# Editing a nanobody against a Rhodanobacter TIGR03067 protein

The target is a TIGR03067 domain-containing protein from Rhodanobacter: MPHTHDTFAADASARDLAALQGTWEQVDFEENGVANPPDIHGAPGAITVIRGQHFEVRTIEGGLLLEGSFEIDASATPKAITWTDSMGSDAGKPLPAIYTLDGDRFVFIASDEGMPRPQVFRTTQGQTMRSFVRK

The starting binder is a nanobody: QVQLQESGGGLVQAGGSLRLSCAASGSTVSNYLMTWYRQAPGKQREWVATMAPNGGTYYASSVEGRFTLSRDNAKNTVYLQMNSLKPEDTAVYYCNLDRFNKEYWGQGTQVTVSS

Folding the sequences together gives this model.
């Protein structure tokens, strides 16, 4: 029964999923190989809330900006996260990304839908990287 | 390949009105947060207004009550109706489409409000 190696992979993802829970503030942004001033998903002070495998991006007044779900594979190298938006006509389309999670800092870099998952934390054309700190 | 084109800027006297347009090709605007930002010379880029994919709208306090967002999905275009314009509204206005993991910018359109 091959429970042991599946359990180790699941344990790593479960630990990262638990560490992702809570509220995050974006503090950095890079796109197409160029660092930009912070993009805060529109309204100033927008926050990202992660509960389970669900994310919401909201204004400080509580207005919903974006929401969706994600899946992670912390056994991948680099660690993989796949975002799925639940809003708009493109709802349900997976967006491939990689991430790092280190205490109170979370970073992901994503490609456009249908493109290969990123392999490094440096954007090229069509890629976006966002950095967050825990609130 | 997503491209955004702003239009509708220009010179207007204080108290006047302008309507900015942000037309997109290569993607569907209703799938994104659509945000107008503005930047005056020597200042940092300032958030103006955002429309969420679900149609919710949010405005900076400096423009609330004067500016109104709308969206025409058939034309794949978002509009910013700017009424009761003030000299302080003078800036280059940029449209931005944003999702959690990707975003796009237009090139900007100049708005100049004379006193």
């Amino acid at each position: 029964m091959p429970h042991t190696h599946d359990t180790f992979a699941a344990d790593a993802s479960a630990r990262d999923l638990a560490a992702l829970q809570g509220t995050w503030e974006q503090v950095d942004f890079e796109e197409n190989g160029v660092a930009n001033p912070p993009d805060i998903h529109g309204a100033p002070g927008a926050i990202t809330v992660i509960r389970g495998q669900h994310f919401e991006v909201r204004t400080i007044e509580g207005g919903l900006l974006l929401e969706g779900s994600f899946e992670i594979d912390a056994s991948a190298t680099p660690k993989a996260i796949t975002w799925t938006d639940s809003m708009g006509s493109d709802a349900g389309k997976p967006l491939p990304a990689i991430y790092t999670l280190d205490g109170d800092r979370f970073v992901f870099i994503a490609s456009d839908e249908g493109m290969p998952r990123p392999q490094v934390f440096r954007t090229t054309q069509g890629q976006t990287m966002r950095s967050f700190v825990r609130k | 390949q997503v491209q955004l084109q702003e239009s509708g800027g220009g010179l207007v006297q204080a108290g006047g009105s302008l309507r900015l347009s942000c037309a997109a090709s290569g993607s569907t605007v209703s799938n994104y947060l659509m945000t107008w930002y503005r930047q005056a010379p020597g200042k940092q880029r300032e958030w103006v207004a955002t429309m969420a994919p679900n149609g919710g709208t949010y405005y900076a306090s400096s423009v609330e009550g004067r500016f109104t967002l709308s969206r025409d999905n058939a034309k794949n275009t978002v509009y910013l109706q700017m009424n009761s314009l003030k000299p302080e509204d003078t800036a280059v206005y940029y449209c931005n489409l944003d999702r959690f993991n990707k975003e796009y910018w237009g090139q900007g359109t100049q708005v100049t409000v004379s006193s």

At the outset, the binder's CDR1 and CDR2 loops cover the target's hydrophobic L65, L66 and M87 and the loop from G88 to D90. CDR3 meets a mixed target surface, with aromatic F29, F55, W83 and F108, several acidic residues and basic R130. Numbering runs sequentially along each chain and follows no antibody scheme.

All structures and effects here are computed predictions, and real binding may differ. Each round edits the best design so far, called the working design.

## CDR1 and the aromatic patch under CDR3

The first round makes T35Y in CDR1, where threonine rests against the target's G42. The variant is predicted to keep its affinity, and the edit is set aside. Tyrosine touches the same glycine, so the larger ring seems to add little.

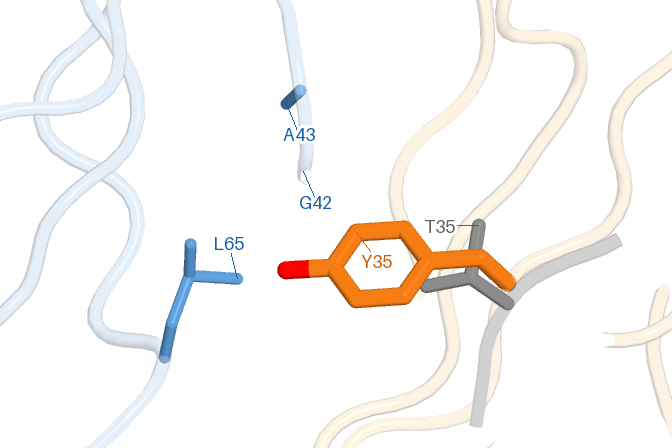
T35Y beside target G42, A43 and L65, with the old side chain gray, the new one orange and target residues blue. In every panel, a dashed line is a polar contact in that particular model; the discussion ignores those that don't recur across predictions.

Next, F100E/E103F modifies CDR3. Binder F100 lies against target F55, V57, W83 and F108, while binder E103 touches target F29 near acidic E31 and D39. Predicted affinity falls sharply, and no reliable binding arrangement emerges. A charge among aromatic rings may be costly, though neither edit is tested alone.

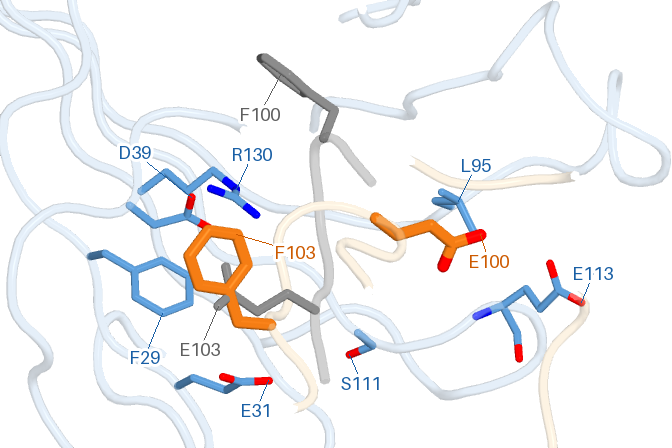
F100E/E103F laid onto the earlier design's pose, near target F29, E31, L95 and R130.

In T35Y/T50Q/N101H, the old residues respectively touch target G42, graze G42, A43 and L65, and lean on L95. The combination appears detrimental to predicted binding. Binder Y35 has no stable partner, Q50 hydrogen-bonds to the target's P44 backbone, and H101 settles among target L66, W83, L95 and F108, bonding to D85. The binder shifts, which may cost more than these contacts return.

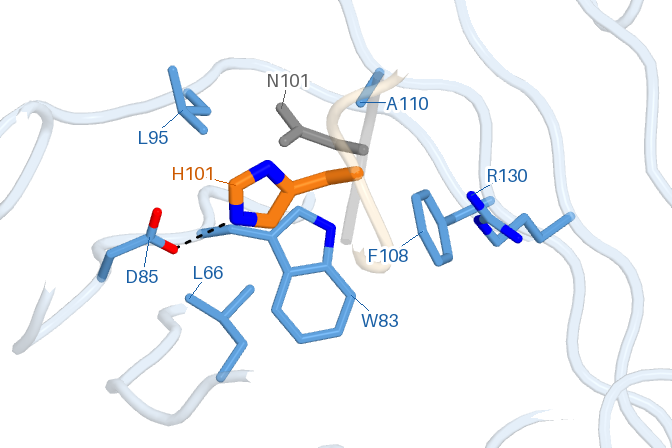
N101H with target L66, W83, D85, L95 and F108.

F100V/E103I again replaces the ring on the aromatic patch and the glutamate beside target F29. This variant gains predicted affinity and becomes the working design. Valine still reaches target F55, W83 and F108, and isoleucine lies against F29 and E31. Removing a negative charge from acidic surroundings plausibly helps, but the edits share the credit.

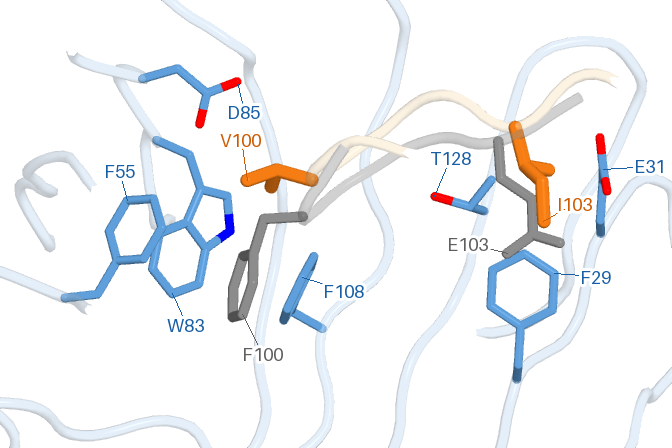
F100V/E103I with target F29, E31, F55, W83 and F108.

## The charged flanks of CDR3

With D98K/K102R, the binder changes an aspartate that touches target H41 and pairs with R130, and a lysine resting on target D112. Expected affinity drops steeply, leaving no trustworthy placement for the binder. Trading a salt bridge for a positive charge near R130 is a possible cause.

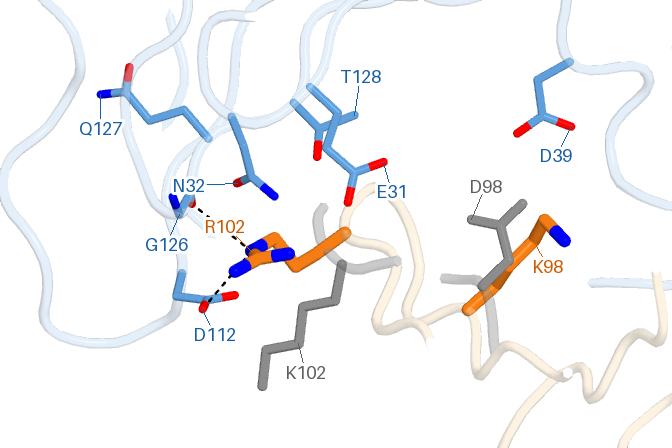
D98K/K102R with target E31, D39, D112 and T128.

K102R alone changes only the lysine against target D112. It appears inconsequential for predicted binding and is not kept, although arginine forms a salt bridge with D112. This points to D98K as the source of the previous loss, at least in that sequence context.

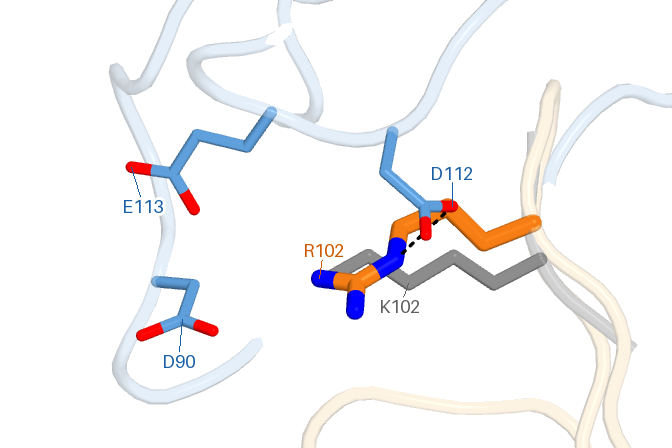
K102R near target D90, D112 and E113.

I103R replaces the isoleucine lying on target F29 and E31. The variant loses modelled affinity. Arginine still touches F29, pairs with E31 and bonds to the target's P38 backbone, but the binder moves, and its A52 and P53 leave target L65 and L66. An attractive local pairing may come at the price of packing elsewhere.

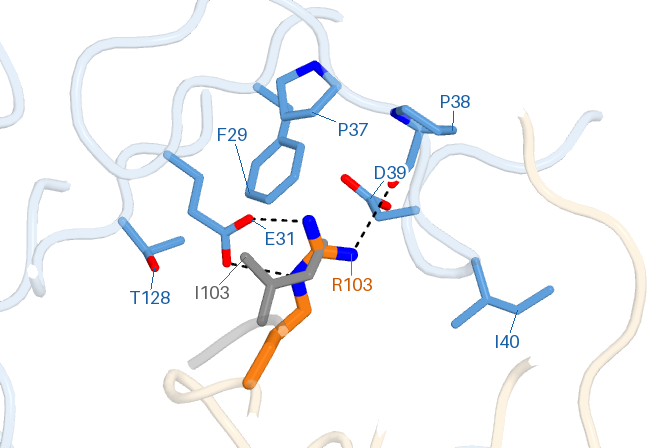
I103R with target F29, E31, P38 and D39.

Through K102Y, the lysine on target D112 becomes aromatic, and computed affinity falls. Tyrosine contacts target G126, and its backbone bonds to T128. Meanwhile binder R99 loses its salt bridge to target D85. That loss, or having less positive charge near D112, could explain the decline.

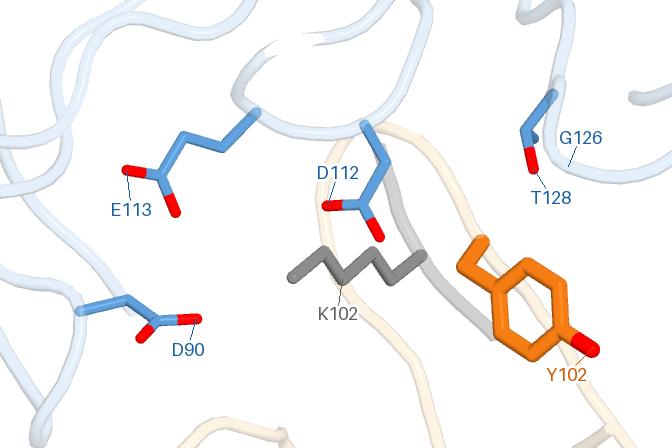
K102Y with target D112, G126 and T128.

## The middle of CDR3

D98K/V100G/K102R alters the aspartate paired with target R130, the valine on F55, W83 and F108, and the lysine on D112. The set appears beneficial to predicted binding and joins the working design. The loop's contacts reorganize: binder K98 lies on target L66, the G100 backbone bonds to target D90, and R102 meets target G126. In CDR1, Y32 now rests on target S89 and D90.

Only V100G separates this variant from D98K/K102R, which fared so poorly. Glycine permits backbone angles that valine resists, and probably lets the loop adopt a shape that accommodates K98. Filling the aromatic patch from position 100 turns out to be dispensable in the predictions.

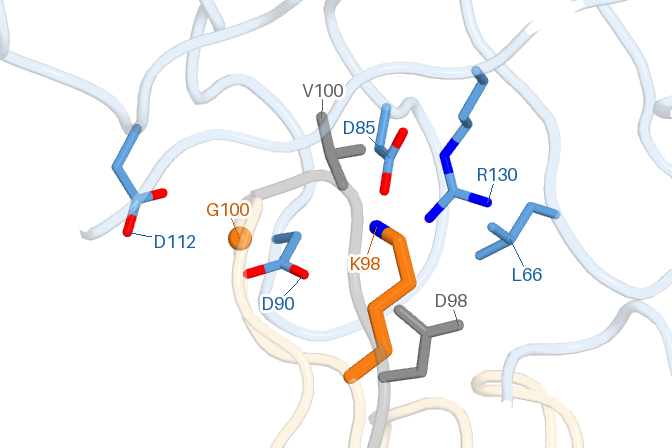
V100G and D98K, with the old binder laid onto the new pose, near target L66, D90 and R130.

R99K changes an arginine that now only brushes target D90. The variant gains predicted affinity and is carried forward. Lysine itself makes just glancing contact with target D90 and D112, but binder N101 gives up its bond to target A110 and gains hydrogen bonds to D112 and T128. The benefit is likely indirect, through the seating of the loop.

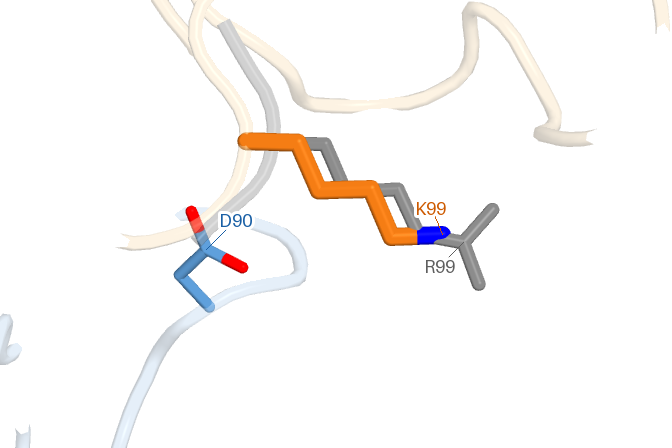
R99K beside target D90.

N101S shortens that asparagine, which fits against target A110, S111 and T128 and hydrogen-bonds to D112, G126 and T128. Predicted affinity plunges. Serine instead touches target F108, with a backbone bond to R130. An amide can donate and accept hydrogen bonds through separate atoms, and a short hydroxyl probably cannot span the same partners.

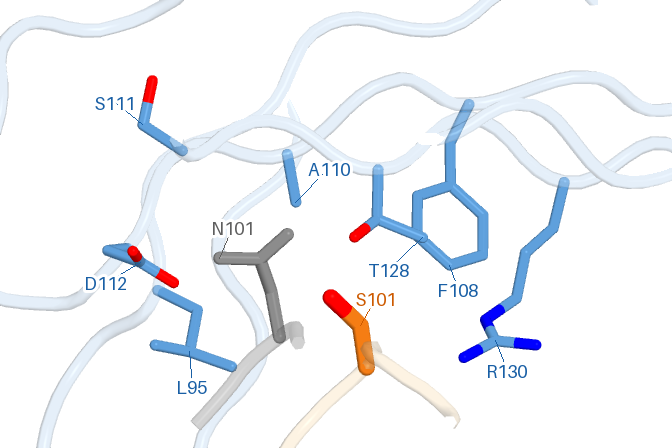
N101S with target F108, A110, D112, T128 and R130.

G100P replaces the glycine whose backbone bonds to target D90. It appears severely detrimental to predicted binding, and the binder's position becomes uncertain. Proline restricts the backbone and lacks an amide hydrogen, and either feature could disrupt this loop shape.

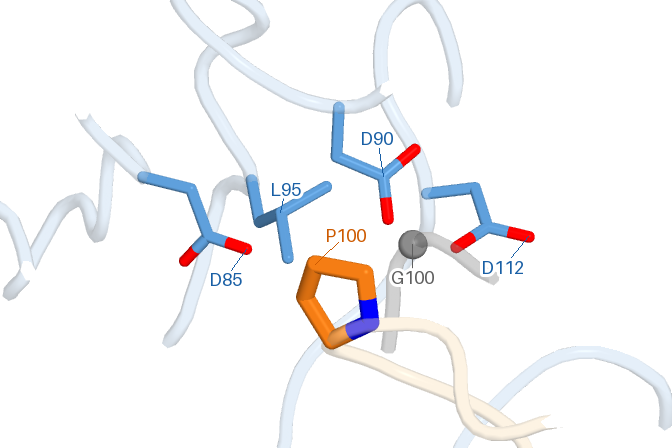
G100P laid onto the earlier design's pose, near target D85, D90, L95 and D112.

## Contacts across the three loops

N31Y/A52V/P53Y enlarges residues in CDR1 and CDR2. Binder N31 sits on target G88 and S89, A52 on target L65, and P53 on target L66 and M87. The variant is expected to lose much of its affinity, and no convincing complex forms. Crowding is plausible, but no single edit can be blamed.

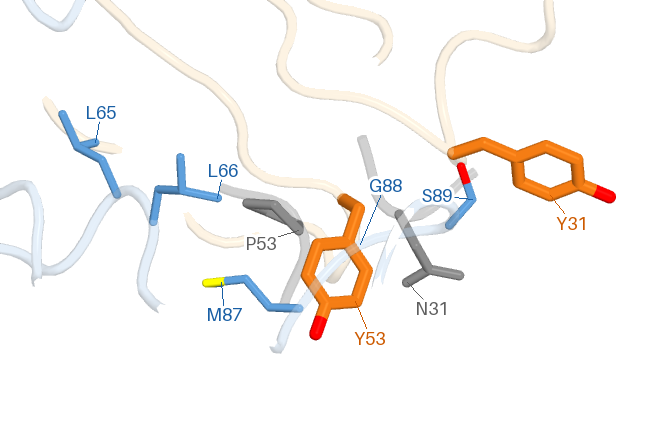
P53Y and N31Y with target L65, L66, M87, G88 and S89.

P53W/K98L/I103D modifies the proline on target L66 and M87, the lysine on L66 and the isoleucine on F29. Modelled affinity falls heavily, again without a dependable structure. Tryptophan may be too bulky, and aspartate returns a negative charge to the vicinity of target E31, but these effects cannot be separated.

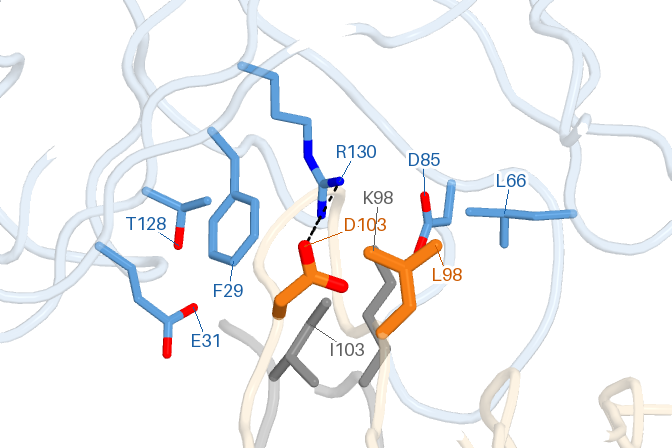
I103D and K98L with target F29, E31, L66 and R130.

N101R puts a long, charged side chain in place of the asparagine bonded to target D112, G126 and T128. It appears strongly detrimental to predicted binding. Arginine lies against target W83, L95 and F108 and pairs with D85, while binder P53 and K98 lose target L66 and K98 approaches the like-charged target R130. The new salt bridge seems a poor exchange for the asparagine's network.

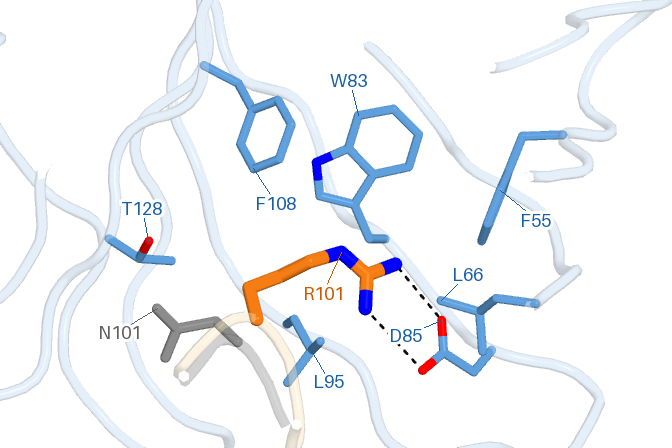
N101R with target L66, W83, D85, L95 and F108.

S30R/N31S/R102T changes two CDR1 residues whose backbones bond to target S89, plus the arginine on target D112 and G126. The variant loses predicted affinity. The CDR1 backbone bonds survive, though binder S31 no longer packs against S89. Binder T102 bonds to target D112, while N101 loses its side-chain bond to D112 and some of its bonding to T128. That disturbance may matter, although the edits are not tested separately.

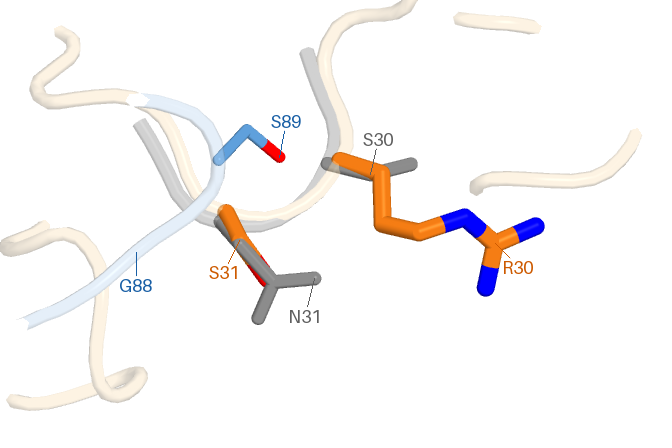
N31S and S30R beside target G88 and S89.

## What this target wants

The best design comes from the R99K round and carries D98K/R99K/F100G/K102R/E103I relative to the start. It is predicted to bind far better than the starting nanobody, with a confidently modelled interface.

Its sequence is: QVQLQESGGGLVQAGGSLRLSCAASGSTVSNYLMTWYRQAPGKQREWVATMAPNGGTYYASSVEGRFTLSRDNAKNTVYLQMNSLKPEDTAVYYCNLKKGNRIYWGQGTQVTVSS

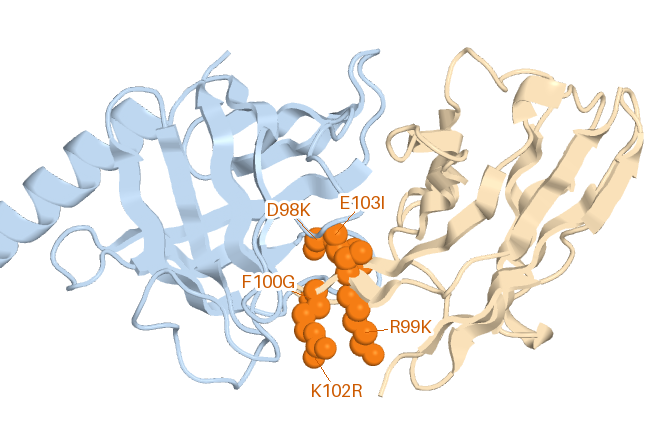
The final complex, with the target pale blue, the binder pale orange and side chains that differ from the start as orange spheres.

The predictions favor keeping the original grip on the target's L65, L66 and M87, supplied by binder L33, compact A52 and P53, N54 and aromatic Y58. Binder residues 30 to 32 hold the target's loop around S89 through backbone bonds and close packing.

In CDR3, they favor flexible glycine at 100 together with lysine at 98, lysine over arginine at 99, and asparagine at 101 to hydrogen-bond with target D112, G126 and T128. A basic residue suits position 102, near target D112, and uncharged isoleucine suits 103, against target F29.

They disfavor proline at 100, serine or arginine at 101, charge at 103, and combinations that add bulk around 52 and 53. A new salt bridge alone is no reason to keep an edit here, since none of those made by arginine at 101, 102 or 103 brings better predicted binding.